A walk through side-chain swaps in an antibody Fv against FKBP1A

The target is the peptidyl-prolyl cis-trans isomerase FKBP1A.

Target sequence (residues unprefixed): MGVQVETITEGDGRTFPKKGQTVVVHYVGSLENGKKFDSSRDRNKPFKFIIGRCEVIRGWEEGVAQMSVGQRARLTCSPDFAYGATGHPGIIPPNATLTFDVELLRLE

Starting Fv (heavy chain H:, light chain L:, each numbered sequentially): VH: QVQLVQSGAEVKKPGASVKVSCKAFGYDDPLQASHWVRQAPGQGLEWVGWINPESGDTNYAQKFQGRVTMTRDTSISTAYMELSRLRSDDTAVYYCARGQILRKYRYIWGQGTMVTVSS VL: DIQMTQSPSSVSASVGDRVTIACRASESFSNYLNWYQQRPGKAPQLLIYATSFLKSGVPSRFSGSGSGTDFTLTINSLQPEDFATYYCQQLGKDGLTFGGGTKLEIK

In silico complex, binder last:
Amino acid sequence: MGVQVETITEGDGRTFPKKGQTVVVHYVGSLENGKKFDSSRDRNKPFKFIIGRCEVIRGWEEGVAQMSVGQRARLTCSPDFAYGATGHPGIIPPNATLTFDVELLRLE
Amino acid sequence: QVQLVQSGAEVKKPGASVKVSCKAFGYDDPLQASHWVRQAPGQGLEWVGWINPESGDTNYAQKFQGRVTMTRDTSISTAYMELSRLRSDDTAVYYCARGQILRKYRYIWGQGTMVTVSS
Amino acid sequence: DIQMTQSPSSVSASVGDRVTIACRASESFSNYLNWYQQRPGKAPQLLIYATSFLKSGVPSRFSGSGSGTDFTLTINSLQPEDFATYYCQQLGKDGLTFGGGTKLEIK
Repeated sequence: MGVQVETITEGDGRTFPKKGQTVVVHYVGSLENGKKFDSSRDRNKPFKFIIGRCEVIRGWEEGVAQMSVGQRARLTCSPDFAYGATGHPGIIPPNATLTFDVELLRLE
Repeated sequence: QVQLVQSGAEVKKPGASVKVSCKAFGYDDPLQASHWVRQAPGQGLEWVGWINPESGDTNYAQKFQGRVTMTRDTSISTAYMELSRLRSDDTAVYYCARGQILRKYRYIWGQGTMVTVSS
Repeated sequence: DIQMTQSPSSVSASVGDRVTIACRASESFSNYLNWYQQRPGKAPQLLIYATSFLKSGVPSRFSGSGSGTDFTLTINSLQPEDFATYYCQQLGKDGLTFGGGTKLEIK
């Protein structure tokens, strides 16, 4: 299955993350039942990570790499591209499909 | 950026209880489980349990069932571990460790709290 | 839950040597294996996450590899500051699981 990227708002179509760059996003993460489990928007603080370093779940490593700056997209991550059979105790159940509303703000 | 600060060292007698605190500073991710891990002098790392700070759900290692209670106070971003009916082999450094949801399976550790149980 | 077996339990080596530490899981569950370095009197410090990725600031003489049930930590060209105990760790079914540790002593 993997990650499905559905555009909500188009980006510039030319500035894509490269391995080793810091990616700056806003996101809202939800379970299949619609329950929000995390949101950078609620904290009013963008989230940063270095792409290509396995810092985040595989669905983000591969999905955000397909986004251009300014793009907002829905990433649907199958369990093997998210937290798999392990889940995240108390937060993400085993074998959960996750949906993220991600906006690529900039690269640094 | 997240930092975990634990309460100070404790000296207790056998049969007493101890309550260790772990306060999170910096940006707070309220959905991350707080793990407790201990290390007796000269020994390895031993998982005690976790608490979900949002729901209050807990899971304890079987060895500690009935003697450990984990709680939290979300208003001050603090998790607690209480161990009762202490005995000398509970002497250890107790660490809290907190996961980061998007940073899969990576943990931030507190500095540790030495608990000494002696008669 | 998943049992982690580290070997050797201790090793003596000289500055400049190559040291390899093994970690075996009782079953294949996750490739998200972490390695920690713990110096005497200090909390464990993350060296390697997700089997092979170095935490920022960790010297390139450290490397990790493995998959399934078999994982290794390698230190190339051992330095005096590498004297420490090393632990492997992953999230098991119930909570955190740790190897028994490997104490590295510099000859």

Nothing here is measured; every structure and outcome is a computed prediction.

Design 1, the H:Y27Q and L:F53S variant, is predicted to leave the binder less able to bind the target. The ring of L:Phe53, in CDR-L2, lies against Arg53 and Cys54, which the small serine hardly reaches. In CDR-H1, H:Tyr27 and its replacement only graze the target. Lost ring packing is a plausible cause, despite a new salt bridge from H:Asp28 to Lys45, but neither swap is isolated. The starting Fv remains the working design, the one each new design builds on and is compared with.

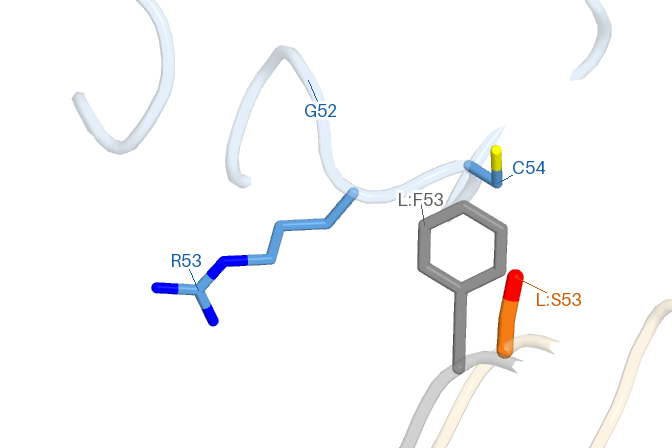
L:F53S beside Gly52, Arg53 and Cys54, with the old side chain gray, the new one orange and target residues blue. The close-ups each come from a single predicted structure, whose polar contacts are dashed; the text goes by what most predictions agree on, which may be fewer bonds.

As for design 2, H:N52D with L:Y32V, the binder is expected to end up binding worse. H:Asn52 in CDR-H2 hydrogen-bonds to the Gly90 backbone. Aspartate keeps touching Gly90 but loses the bond, perhaps because it lacks the amide's donor group. In CDR-L1, valine gives up the faint contact of L:Tyr32 with Cys54. H:Tyr105 also loses packing with Tyr83 and Thr86 and its bond to Gly87. Both swaps are dropped.

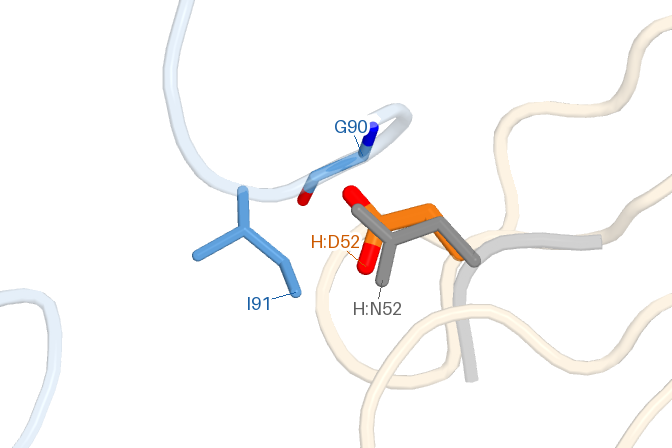
H:N52D beside target residues Gly90 and Ile91.

In design 3, H:Y105R and L:L91I may render the binder less potent at binding than the working design, by prediction. In CDR-H3, arginine preserves the bonds H:Tyr105 makes to the Tyr83 and Gly87 backbones, but no longer nestles against Tyr83. In CDR-L3, isoleucine meets Thr86 and Pro89 as leucine does. The missing ring or the altered branching could be responsible, and neither swap is kept.

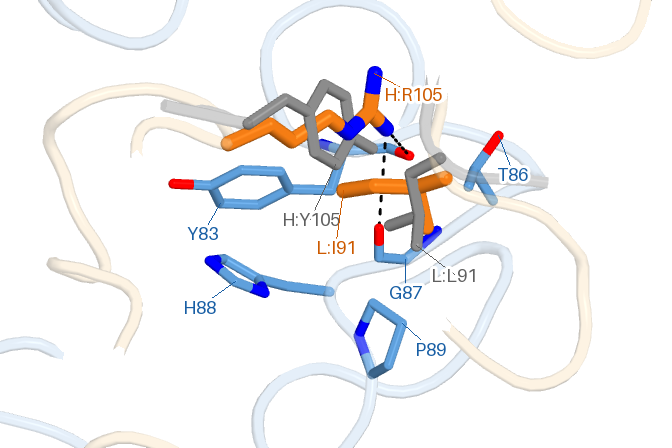
H:Y105R and L:L91I with target residues Tyr83 and Thr86 through Pro89.

Design 4, the H:R106K and L:F53H variant, is predicted to leave the binder about as able to bind. Arginine and lysine alike only brush Glu55 from CDR-H3. Histidine maintains the packing with Arg53 and Cys54, suggesting that another flat ring can serve. H:Tyr105 sheds the same contacts as in design 2, so those losses need not be decisive. The working design stands.

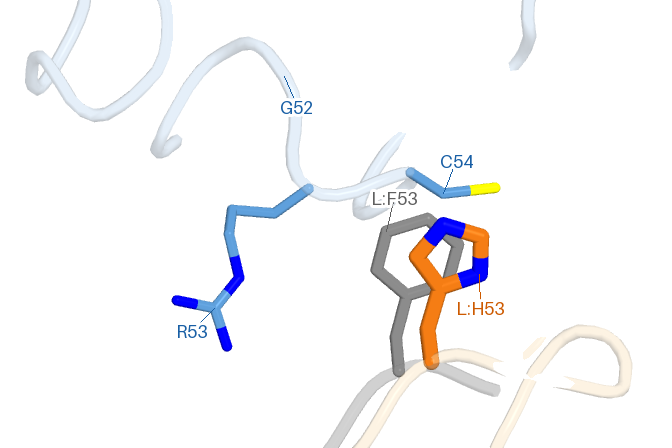
L:F53H beside target residues Gly52, Arg53 and Cys54.

With L:Y49F alone, design 5 ends up binding worse in the model. The framework residue L:Tyr49 hydrogen-bonds to the Arg53 backbone and rests against Glu55. Phenylalanine lacks only the hydroxyl, yet these contacts go, along with the bond from the L:Leu54 backbone to Arg53. The hydroxyl seems to seat this whole stretch of the light chain, and tyrosine stays.

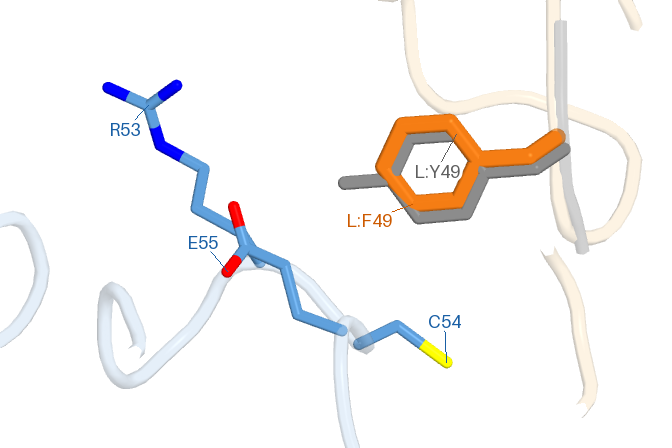
L:Y49F beside target residues Arg53, Cys54 and Glu55.

H:L31Y and H:Y105V, in design 6, are expected to render the binder less potent at binding. In CDR-H1, tyrosine retains the contact of H:Leu31 with Phe37, reaches Asp38 and hydrogen-bonds to Asp42. H:Val105 still touches Tyr83, but this short, nonpolar side chain gives up Thr86 and the bonds to the Tyr83 and Gly87 backbones. Those losses may outweigh the gains, and the pair is discarded.

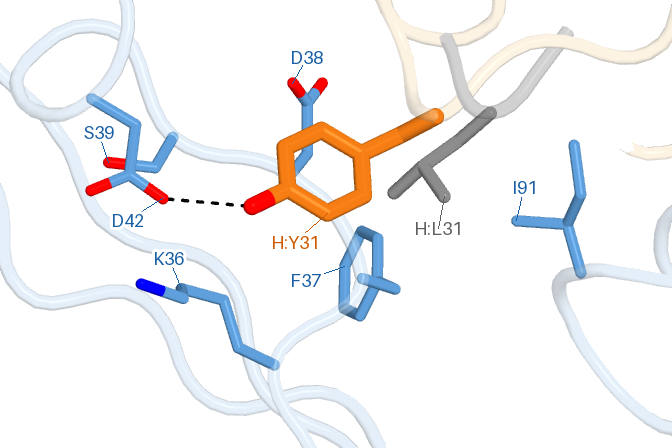
H:L31Y among target residues including Phe37, Asp38 and Asp42.

Design 7, the H:L31N and L:L91Y variant, is computed to be less able to bind. H:Asn31 finds no lasting contact to replace leucine's with Phe37. The bulkier L:Tyr91 keeps Thr86 but loses Pro89, and H:Tyr105 loses its packing against Tyr83. Nonpolar contact thins at separate sites, so either swap could be at fault. The working design is unchanged.

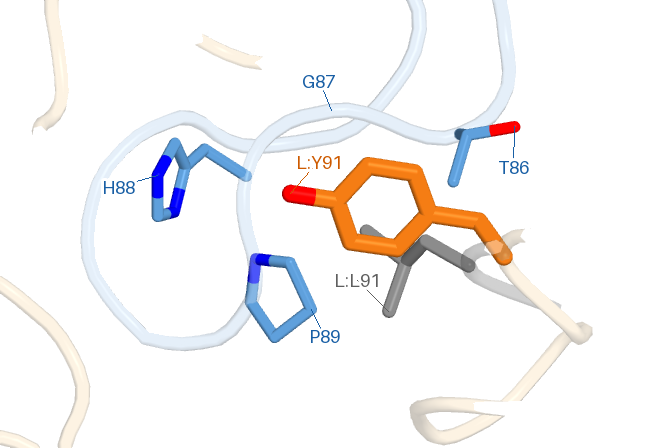
L:L91Y beside the target loop from Thr86 to Pro89.

As for L:F53I, design 8 is predicted to end up binding far worse. Isoleucine touches Cys54 but not Arg53, which also loses its hydrogen bonds with L:Tyr49 and L:Leu54. Farther off, H:Lys104 parts from Tyr83. Hydrophobicity alone appears insufficient: a flat ring can lie along an arginine, whereas a branched side chain may unsettle its neighbours. Phenylalanine stays.

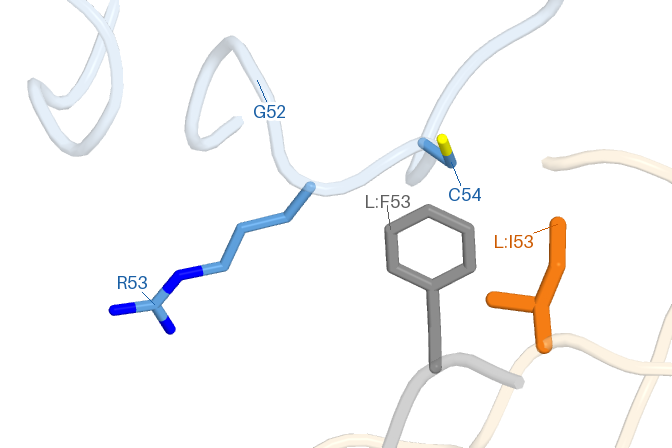
L:F53I beside target residues Gly52, Arg53 and Cys54.

H:L102M, in design 9, is predicted to render the binder more potent at binding. Both side chains reach from CDR-H3 into the target's aromatic pocket of Tyr27, Phe47, Trp60 and Phe100. The new contacts come from the neighbours, H:Ile101 with His88 and H:Lys104 with Val56. Flexible, unbranched methionine may fit the pocket in a way that lets the loop settle. This becomes the working design.

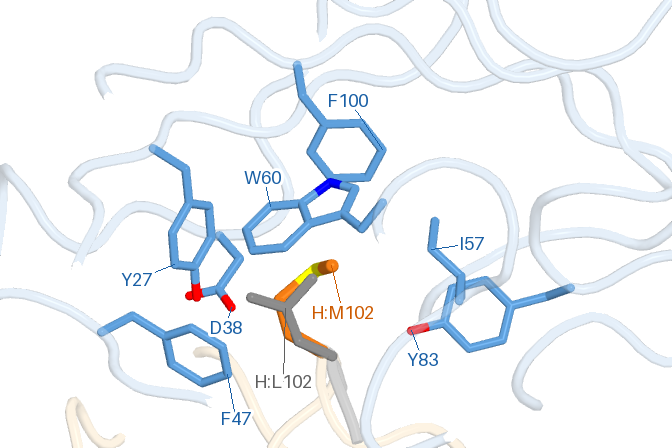
H:L102M among target residues including Tyr27, Phe47, Trp60 and Phe100.

Design 10, the H:L31H and H:W50S variant, is expected to leave the binder less able to bind. Histidine touches Phe37 as leucine does. The broad indole of H:Trp50 in CDR-H2 covers Pro89 and Gly90, whereas serine holds no stable contact. Aromatic faces pair well with proline, making this loss the likelier cause, though it is not tested alone. Neither swap is kept.

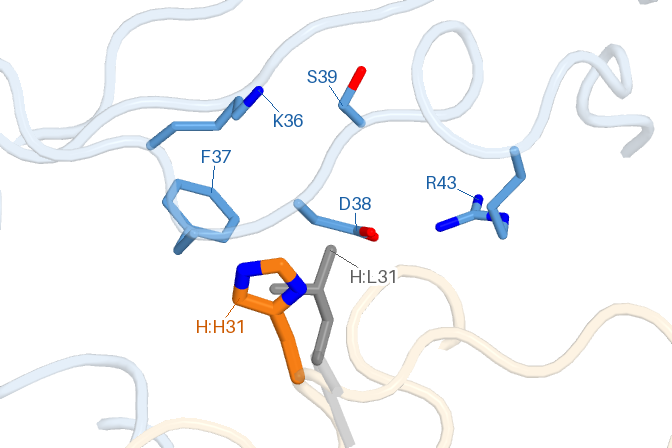
H:L31H near target residues Lys36 through Ser39 and Arg43.

With L:Y49W, design 11 ends up binding far worse in the model. Tryptophan leans on Glu55 but does not reproduce tyrosine's bond to the Arg53 backbone. H:Lys104 also loses its packing with Ile57 and Tyr83 and its backbone bond to His88. As with phenylalanine the hydroxyl is missing, and the extra bulk may disturb CDR-H3 too. The swap is dropped.

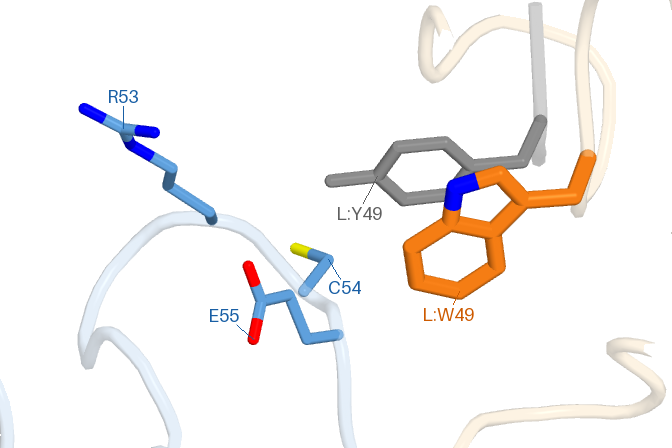
L:Y49W beside target residues Arg53, Cys54 and Glu55.

In design 12, H:L31N and H:A33T are computed to render the binder more potent at binding. H:Asn31 trades leucine's packing for a hydrogen bond to the Phe37 backbone. Also in CDR-H1, H:Ala33 merely skims Ile91, while threonine bonds to the Pro89 backbone. H:Ile101 gains packing against Tyr83. Small polar groups seem suited to this accessible backbone, but the same asparagine finds no partner in design 7, so credit belongs to the pair. Both join H:Met102 in the working design.

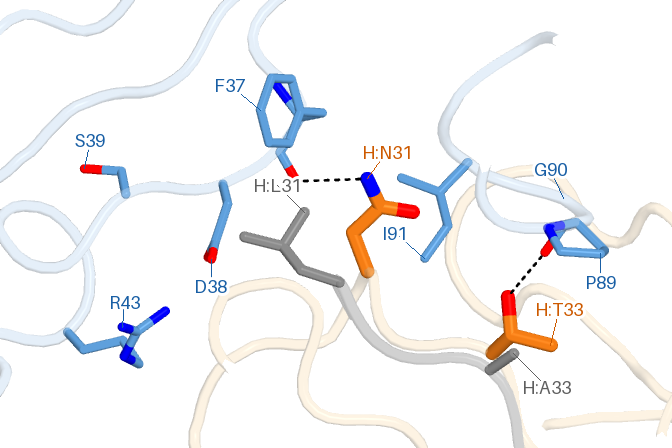
H:L31N and H:A33T with target residues including Phe37, Pro89 and Ile91.

Design 13, the H:R103K and L:A50S variant, is predicted to be less able to bind. In CDR-H3, lysine preserves arginine's contact with Phe47, bond to the Lys48 backbone and salt bridge with Glu55, and even reaches Phe49. In CDR-L2, serine loosens the contact of L:Ala50 with Cys54. These small differences do not clearly explain the result, and the pair is set aside.

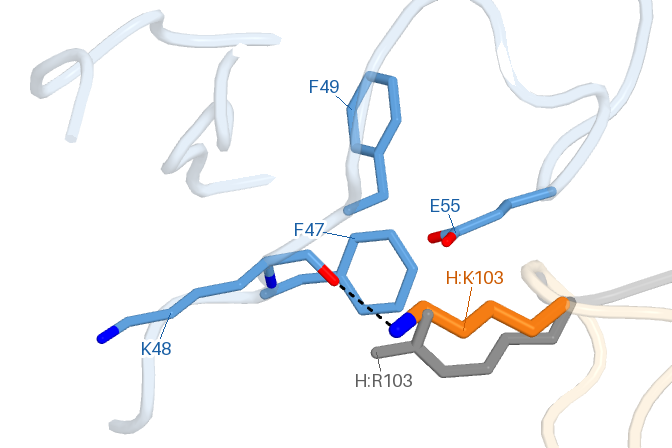
H:R103K with target residues Phe47, Lys48, Phe49 and Glu55.

As for H:R103N, design 14 is expected to end up binding worse. Short, neutral asparagine scarcely reaches Phe47 and Glu55, and the salt bridge and Lys48 backbone bond vanish. This site appears to reward a long side chain that runs past the aromatic ring and delivers a positive charge to the glutamate. Arginine stays.

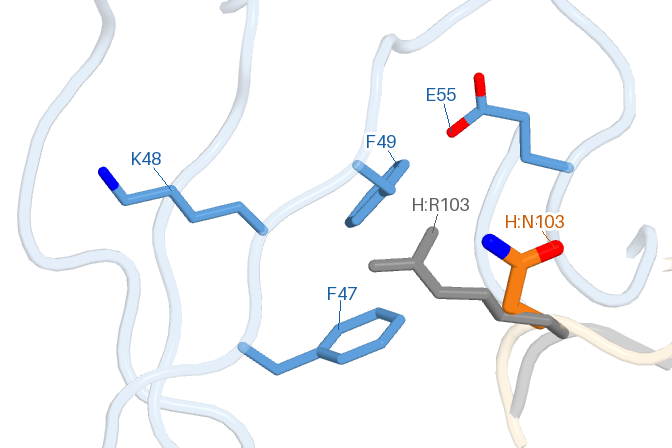
H:R103N with target residues Phe47, Lys48, Phe49 and Glu55.

H:I101V and L:F53Y, in design 15, are predicted to render the binder about equally potent at binding. In CDR-H3, the smaller valine loses packing with Tyr83 but keeps its backbone bond there, along with contacts to Phe37, Asp38, His88, Ile91 and Ile92. Tyrosine's ring still covers Arg53 and Cys54, though L:Tyr49 slips off Glu55. The swaps look tolerated together, but are not adopted.

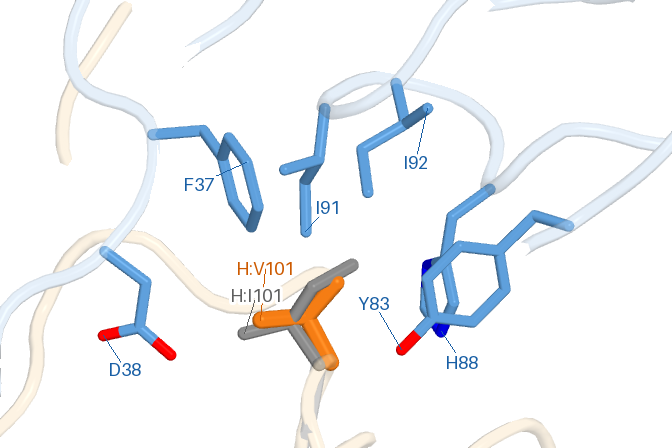
H:I101V among target residues Phe37, Asp38, Tyr83, His88, Ile91 and Ile92.

Design 16, the H:G26A and L:F53Y variant, is modelled as leaving the binder about as able to bind. Alanine gives up only a glancing contact between H:Gly26, in CDR-H1, and Lys45. Tyrosine again matches phenylalanine's contacts, supporting the inference that the ring is what matters. The working design stands.

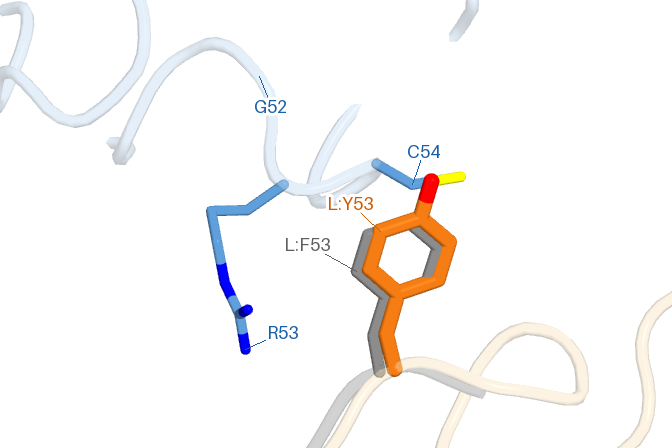
L:F53Y beside target residues Gly52, Arg53 and Cys54.

With H:D29N and L:S30N, design 17 is predicted to end up binding better. H:Asp29 in CDR-H1 forms a salt bridge with Arg43 but sits near Asp38, another negative charge. Neutral asparagine gives up the bridge, removes the likely repulsion and hydrogen-bonds to Asp38. In CDR-L1, serine hardly reaches Thr86, while the longer asparagine bonds to it. Either or both could supply the gain, and both enter the working design.

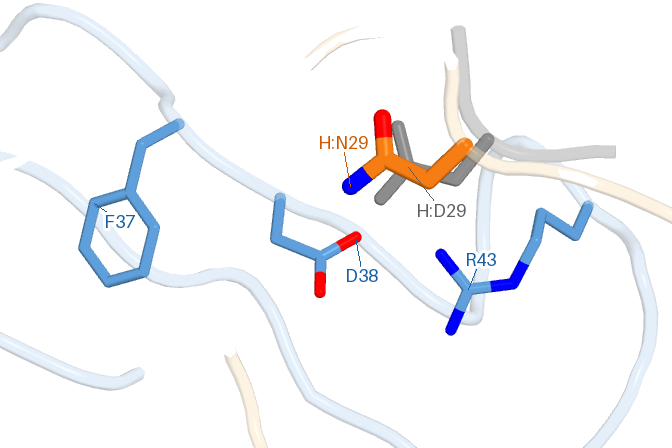
H:D29N beside target residues Phe37, Asp38 and Arg43.

L:F29W, in design 18, is expected to render the binder about equally potent at binding. L:Phe29 in CDR-L1 rests on Thr86, and tryptophan extends that contact to Ala85, while H:Lys104 loses Val56. The gain and loss may offset each other, and phenylalanine stays.

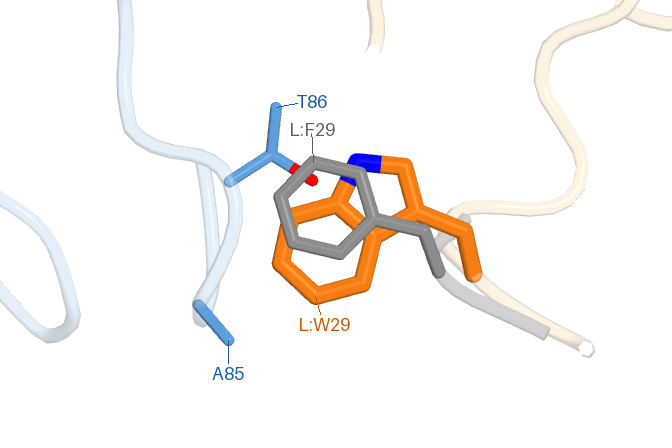
L:F29W beside target residues Ala85 and Thr86.

The best overall is design 17, which carries H:D29N, H:L31N, H:A33T, H:L102M and L:S30N. It is predicted to bind far better than the starting Fv, and its interface is modelled with confidence.

Final sequence: VH: QVQLVQSGAEVKKPGASVKVSCKAFGYDNPNQTSHWVRQAPGQGLEWVGWINPESGDTNYAQKFQGRVTMTRDTSISTAYMELSRLRSDDTAVYYCARGQIMRKYRYIWGQGTMVTVSS VL: DIQMTQSPSSVSASVGDRVTIACRASESFNNYLNWYQQRPGKAPQLLIYATSFLKSGVPSRFSGSGSGTDFTLTINSLQPEDFATYYCQQLGKDGLTFGGGTKLEIK

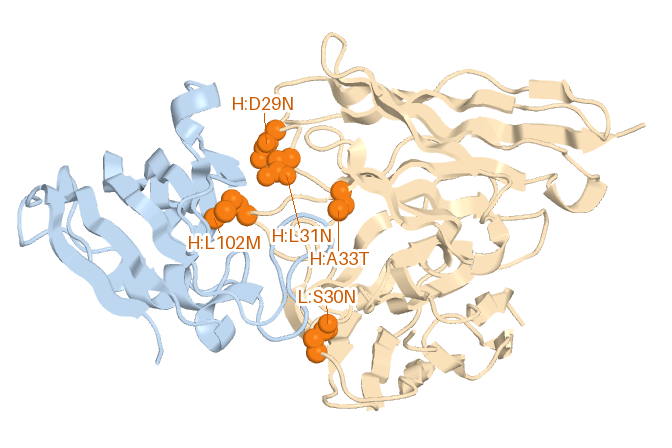
The whole final complex, with the target pale blue, the binder pale orange and side chains that differ from the start as orange spheres.

Against FKBP1A, the predictions favor an interface centred on CDR-H3. Methionine is preferred to leucine at H:102, in the aromatic pocket. Beside it belong a branched hydrophobic residue at H:101 and arginine at H:103, spanning Phe47, Lys48 and Glu55. H:Lys104 lies against Val56, Ile57 and Tyr83, while H:Tyr105 combines ring packing with bonds to the target backbone.

Around that centre, they favor tyrosine at L:49 and a flat ring at L:53 to hold the Arg53 region. On the weaker evidence of paired swaps, they also favor keeping H:Trp50, H:Asn52 and L:Leu91 against Pro89 and Gly90, and placing small, neutral hydrogen-bonding residues at the rim: H:Asn29, H:Asn31, L:Asn30 and H:Thr33, although the threonine's bond is not evident in the final complex.

The predictions argue against removing the hydroxyl or enlarging the ring at L:49, replacing the ring at L:53 with a branched side chain, and putting a short, neutral residue at H:103. A negative charge beside Asp38 is probably also best avoided. Added contact alone does not ensure better predicted binding, so judge each swap by what its neighbours keep as well as by what it touches.